Side-chain changes in a minibinder for a bacterial PAS domain protein

The target was a PAS domain-containing protein from Gammaproteobacteria, and the sequence used may represent just one domain of it. The binding site was a stretch of beta sheet with neighbouring helices and loops, offering a mix of hydrophobic and polar side chains.

Target sequence: LSTLAQNIPTRLPQLPGEMGQISQSVNNLAQALRETRTLNDLIIENAADGVIAIDRQGDVTTMNPAAEVITGYQRHELVGQRYSMLFDNSQFYSPVLDTLEHGTEHVALEISFPGRDRTIELSVTTSRIHNTHGEMIGALVIFSDLTARKETQRRMAQAERLATLGELMAGVAHEVRNPLTA

Starting binder, 63 residues long: MSELERLSARYKERRANFGKLLEQEPPDDPEDRERFAAELQRKQEEKMLALVRFVEAQEREQQ

The predicted pose of the binder on its target:
Amino acid sequence: LSTLAQNIPTRLPQLPGEMGQISQSVNNLAQALRETRTLNDLIIENAADGVIAIDRQGDVTTMNPAAEVITGYQRHELVGQRYSMLFDNSQFYSPVLDTLEHGTEHVALEISFPGRDRTIELSVTTSRIHNTHGEMIGALVIFSDLTARKETQRRMAQAERLATLGELMAGVAHEVRNPLTA
Amino acid sequence: MSELERLSARYKERRANFGKLLEQEPPDDPEDRERFAAELQRKQEEKMLALVRFVEAQEREQQ
């Protein structure tokens, strides 16, 4: 992931007099900026959801560790490469490329993604990225692996099916035990 | 509070809301289970959207 914290300017030396007050103020600001950048980087780095960003040409610019785990691709394979190369031999329709090309914003769209080793069910949310002048500079996708949630839903449906069967069996047992036949 | 700080706090709040609900035992009643599943999905969507907005803002500031 990013090493942006290493790019924050080096501490200025301690200087006497008025120059020392200015130098100390600059150092305090630089440290506050480094701390803010580190915290923000940790949010993306530690997110359980995958994060991938692409530029206007469709080249991958950002990929967090969760994206590596979920997709099976490592960052060094994809950053700087055309995102579409992941699907050159498939009919996969990429929501983030659609967002880049057409501006469509997808929210929690469920897709089958062709991961490195297997197809992965994902929930994806996409958006275009604009600079401070309103110019589009790329697109972003955030995604969750749905495997755990679909397994929970399957277990809940199974429990519901068994509970329904239990109610039916209790009703049948009651009817057998206390028949109302004339 | 800066835009990035606000969006970071929003994401952390939405993540916590999702996590709390995820830790709850699903209800026994089928109608309550359906509502529970829908609420869980809604909280996940809110969390993901909050993360999107935070990352959008961070990318904007890094140019």

Nothing here was measured in an experiment: all structures and effects on binding were computational predictions.

In the starting model, the binder's second helix lay across the target's sheet, including Thr125, Ile129, Leu140 and Ile142, and against the target helix carrying Asn40, Ile43 and Ile44. Each variant made one change to the best design so far and was compared with it.

Gln44Tyr, in the binder's second helix, was predicted to bind far more loosely than the starting design. The glutamine had made a hydrogen bond to Ser144 in the target's sheet. With tyrosine, the binder could not be placed reliably on the target, so there were no new contacts to inspect. The long, rigid phenol side chain may have been a poor fit beside that small serine. Gln44 stayed.

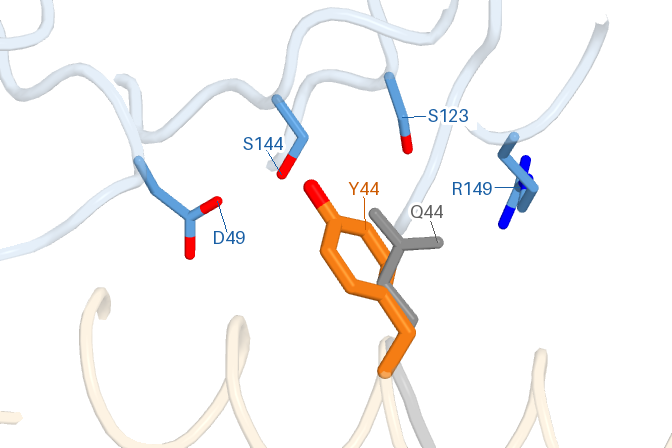
Gln44Tyr laid onto the earlier design's pose, with the old side chain in gray, the new one in orange and target residues Asp49, Ser123, Ser144 and Arg149 in blue. Dashes in these pictures mark polar contacts in a single prediction; some don't hold up in repeat predictions, and the text doesn't count them.

With Leu49Tyr, further along the same helix, interaction with the target was predicted to be disfavoured. The leucine had only grazed target Thr125, and the tyrosine variant gave no trustworthy model of the complex. So light a contact explained little, though a larger aromatic group may have been awkward at this edge of the interface. The change was dropped.

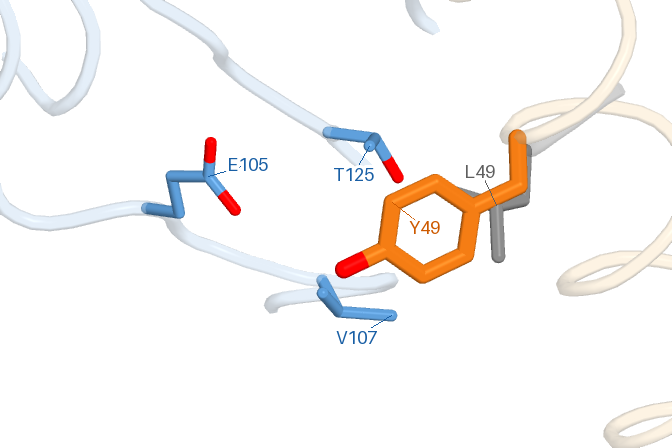
Leu49Tyr, shown with target residues Glu105, Val107 and Thr125.

For Gln63Arg, at the binder's C-terminus, the predicted outcome was essentially no change in affinity. Glutamine had rested against target Asn131, whereas arginine lay against target Ile137. A chain end is often mobile, and it plausibly traded one modest contact for another. The starting design remained the best so far.

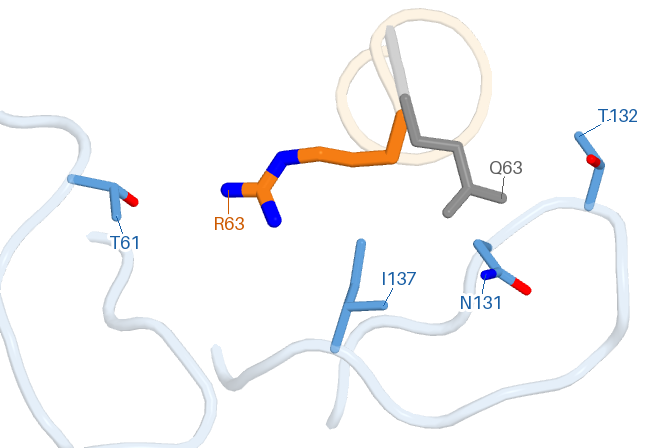
Gln63Arg, with target residues Thr61, Asn131, Thr132 and Ile137.

Tyr11Leu, in the binder's first helix, was modelled as probably a looser binder than the best design so far. The tyrosine had leaned on Ile43 of the target helix, and with leucine the binding arrangement became uncertain. Leucine is hydrophobic too, which suggested that the reach or flat face of the ring mattered more than greasiness alone. Tyr11 was kept.

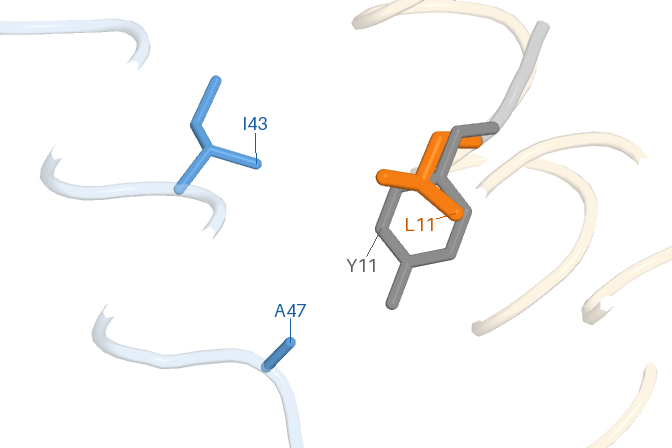
Tyr11Leu beside target residues Ile43 and Ala47.

In the Leu22Asn variant, interaction with the target was predicted to be favoured. Neither side chain at this first-helix position made a lasting contact with the target. Elsewhere, binder Arg53 gained a hydrogen bond to target Ser127, while binder Val55 lost its contact with target Val51. These shifts did not clearly explain the gain, which may have come indirectly from the way the binder's helices sat together. Leu22Asn was carried forward.

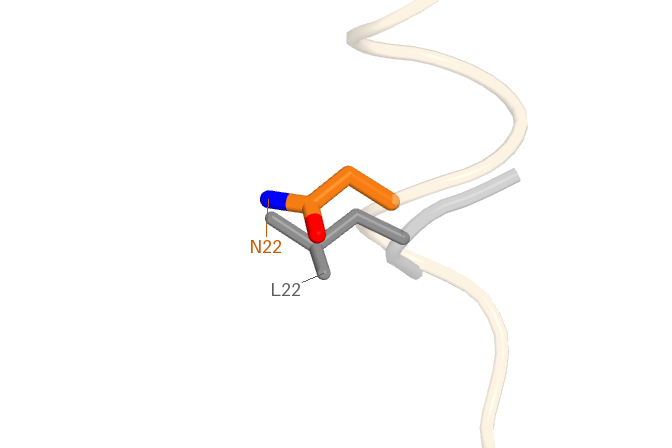
Leu22Asn on the binder, with no target residue near enough to be drawn.

For Gln44His, made on the design carrying Asn22, the predicted outcome was a large loss of affinity. The glutamine had still been hydrogen-bonded to target Ser144, and the histidine variant had no dependable docked structure. Histidine can also form hydrogen bonds, but with a different geometry, and in this design it may have been unable to replace the existing one. The variant was set aside.

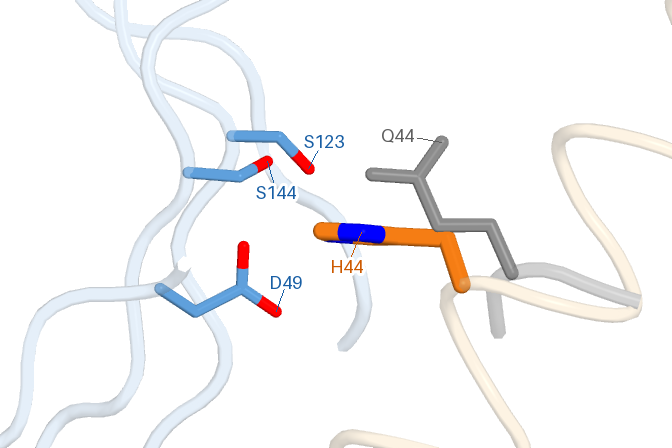
Gln44His, with target residues Asp49, Ser123 and Ser144.

Glu59Ile, near the end of the second helix, was predicted to bind far more tightly than the best design so far. The glutamate had hydrogen-bonded to target Thr62 while lying against target Ile129. Isoleucine gave up the hydrogen bond and kept the Ile129 contact, and binder Val55 regained its contact with target Val51. The likely reason was that this patch of sheet was largely hydrophobic. Stripping water from a carboxylate is costly, and a hydrogen bond may not repay that cost, whereas an aliphatic side chain benefits from burial. The best design so far became Leu22Asn + Glu59Ile.

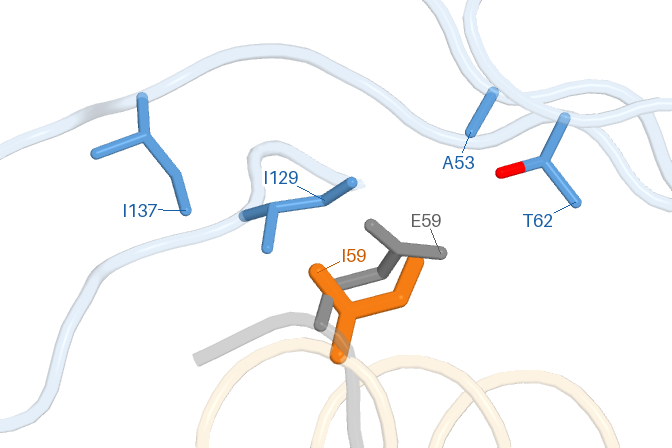
Glu59Ile among target residues Ala53, Thr62, Ile129 and Ile137.

With Val52Arg, in the middle of the second helix, interaction was predicted to be strongly disfavoured. The valine had sat against Thr125 and Ile142 on the target's sheet, and no convincing complex emerged with arginine. A long, charged side chain probably found neither room nor a suitable partner in a spot filled by a small hydrophobic one. Val52 stayed.

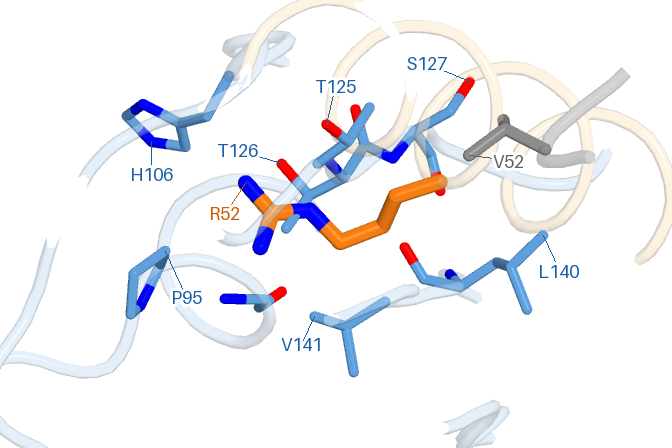
Val52Arg laid onto the earlier design's pose, with target residues including His106, Thr125, Ser127 and Leu140.

For Gln44His, now made on Leu22Asn + Glu59Ile, the predicted outcome was a gain of affinity. In this design the glutamine only brushed target Ser144. Histidine instead settled against target Ser123 and hydrogen-bonded to it. Binder Val52 also picked up a contact with target Leu140, while binder Val55 again lost target Val51.

The same change had fared far worse earlier, and the two backgrounds differed only at binder position 59. One reading was that Ile59 had subtly altered how the helix sat, leaving glutamine with little to contribute and bringing Ser123 within reach of histidine. His44 joined the best design so far.

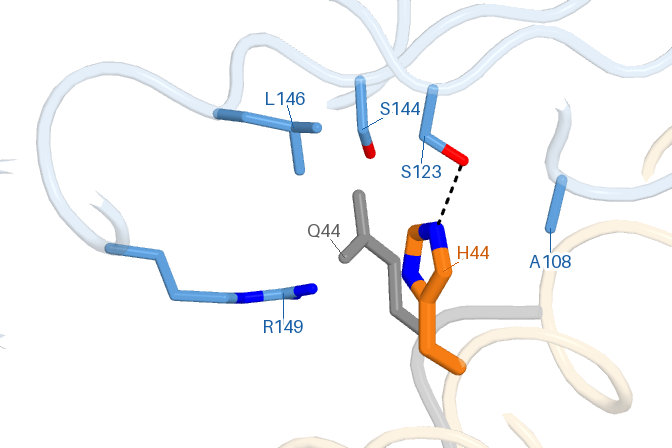
Gln44His, with target residues Ala108, Ser123, Ser144, Leu146 and Arg149.

Pro26Met, in the loop between the binder's helices, was computed to bind far more loosely than the best design so far. The proline had nestled against Met156 on a target helix, and the methionine variant could not be positioned with confidence. Proline restricts the backbone, so replacing it may have slackened the loop as well as disturbed that contact. Pro26 was retained.

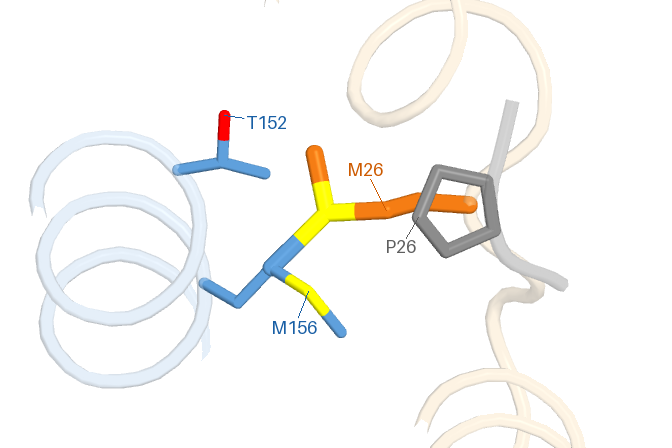
Pro26Met near target residues Thr152 and Met156.

In the Met48Trp variant, interaction with the target was predicted to be heavily disfavoured. From the second helix, the methionine had stretched across target Ile142, Phe143 and Ser144. Tryptophan left the bound arrangement unresolved. Methionine can bend to follow a strand's surface, and a broad, stiff indole probably could not fit the same space. The change was not kept.

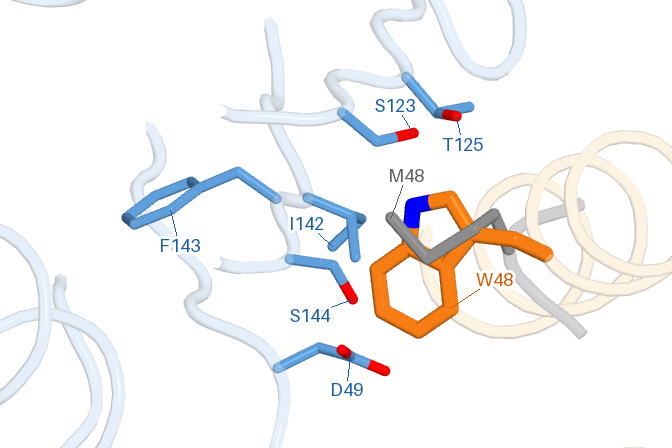
Met48Trp laid onto the earlier design's pose, with target residues including Ser123, Ile142, Phe143 and Ser144.

For Arg60Val, at the far end of the second helix, the predicted outcome was a large loss of affinity. The arginine had run alongside target His130, Asn131 and Thr132, where a strand gave way to a loop. No reliable placement was found with valine, which was probably too short to cover that stretch and is also less comfortable in a helix. Arg60 stayed.

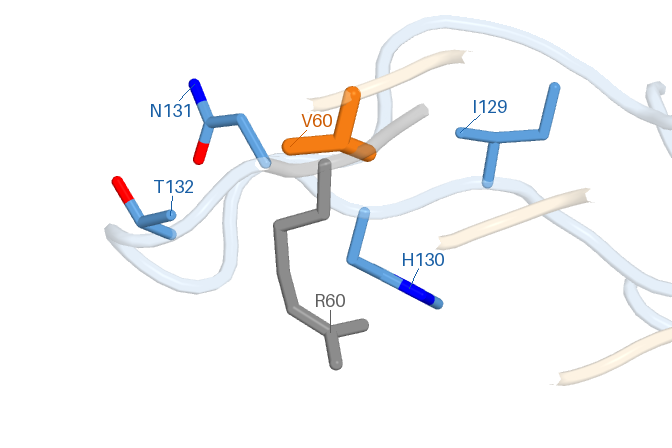
Arg60Val, with target residues Ile129, His130, Asn131 and Thr132.

Arg53Asn, also in the second helix, was probably indistinguishable from the best design so far in predicted binding. The arginine had formed a salt bridge with target Glu105 and a hydrogen bond to target Ser127. Asparagine made no persistent contact, although binder Glu45 gained one with target Val107. The new contact may have compensated, or the arginine's interactions may have been worth little, as often happens where water competes for polar groups. With no advantage to the change, Arg53 was kept.

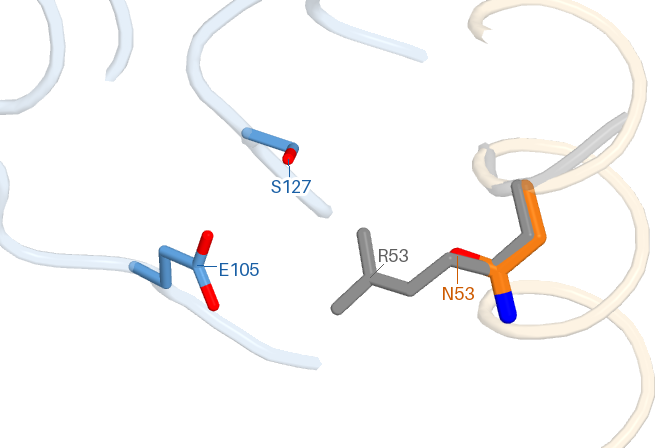
Arg53Asn, shown with target residues Glu105 and Ser127.

With Gln58Pro, interaction was predicted to be strongly disfavoured. This second-helix glutamine had hydrogen-bonded to target Asn40 and Asp41 and pressed against Asn40 and Ile44. The proline variant yielded no credible complex. Proline lacks both the side-chain amide for those bonds and the backbone NH that a helix relies on, so it could have harmed the contacts, the helix or both. It was discarded.

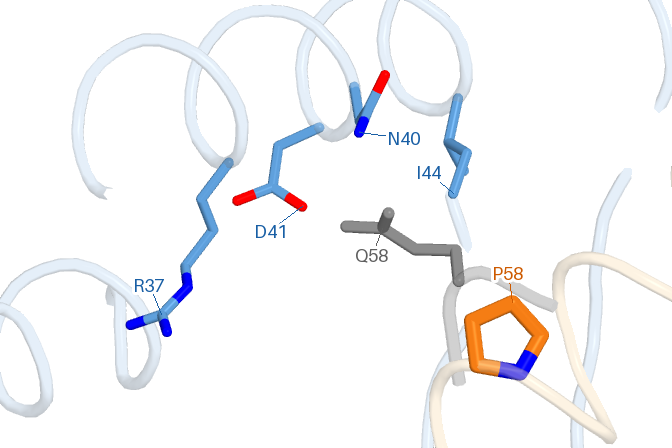
Gln58Pro laid onto the earlier design's pose, with target residues Arg37, Asn40, Asp41 and Ile44.

For Arg60Asp, the predicted outcome was a steep drop in affinity. The arginine had lain along target His130, Asn131 and Thr132, and with aspartate the binder's position was uncertain. Charge reversal may have contributed, but neutral valine had also fared far worse here. The simpler inference was that both replacements lacked arginine's reach or its liking for a helix. Arg60 again stayed.

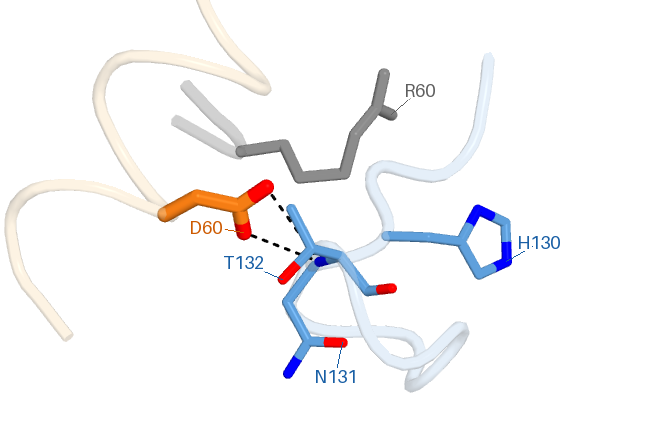
Arg60Asp beside target residues His130, Asn131 and Thr132.

Val55Leu, on the target-facing side of the second helix, was predicted to bind far more loosely than the best design so far. The valine had fitted against target Ile44 and Leu140, where helix met sheet, and the leucine variant gave no well-defined complex. Leucine is just one carbon larger and branches further from the backbone, so this hydrophobic spot appeared to be selective about size and shape. Val55 was retained.

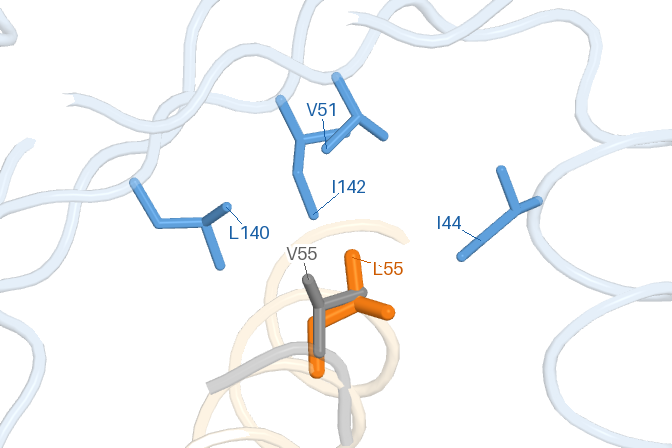
Val55Leu among target residues Ile44, Val51, Leu140 and Ile142.

The best design overall was Leu22Asn + Gln44His + Glu59Ile. It ranked far above the start in predicted binding, and its interface was modelled with confidence.

Final sequence: MSELERLSARYKERRANFGKLNEQEPPDDPEDRERFAAELQRKHEEKMLALVRFVEAQIREQQ

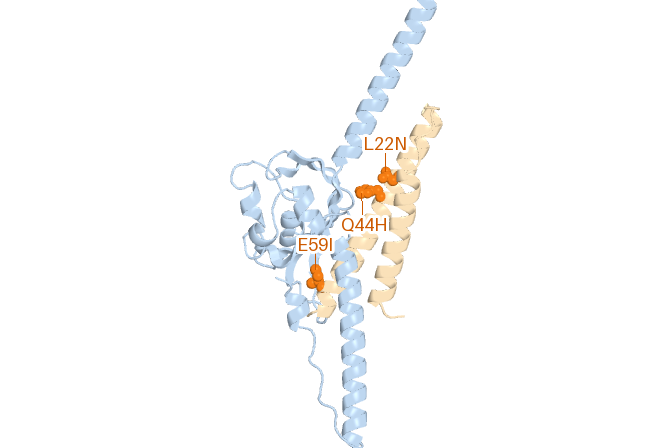
The whole final complex, with the target in pale blue, the binder in pale orange and the side chains of Leu22Asn + Gln44His + Glu59Ile as orange spheres.

Taken together, the predictions favoured a binder helix that laid closely fitting hydrophobic side chains along the target's sheet: flexible Met48, compact Val52 and Val55, and isoleucine rather than glutamate at position 59, against target Ile129. Binder Leu51 and Phe54 also belonged to this face, and Lys47 paired with target Asp49, but none of them was varied.

Around that core, the predictions favoured the binder's aromatic Tyr11 on target Ile43, rigid Pro26 by target Met156, hydrogen-bonding Gln58 at target Asn40 and Asp41, and long Arg60 along target His130 to Thr132. Binder His44, facing target Ser123, was preferred only once Ile59 was present, and Asn22 helped without any steady contact. Binder positions 53 and 63 tolerated the replacements tried. The predictions argued against tyrosine at binder positions 44 and 49, extra bulk at 48 and 55, a long charged side chain at 52, short ones at 60, and proline within the binding helix at 58.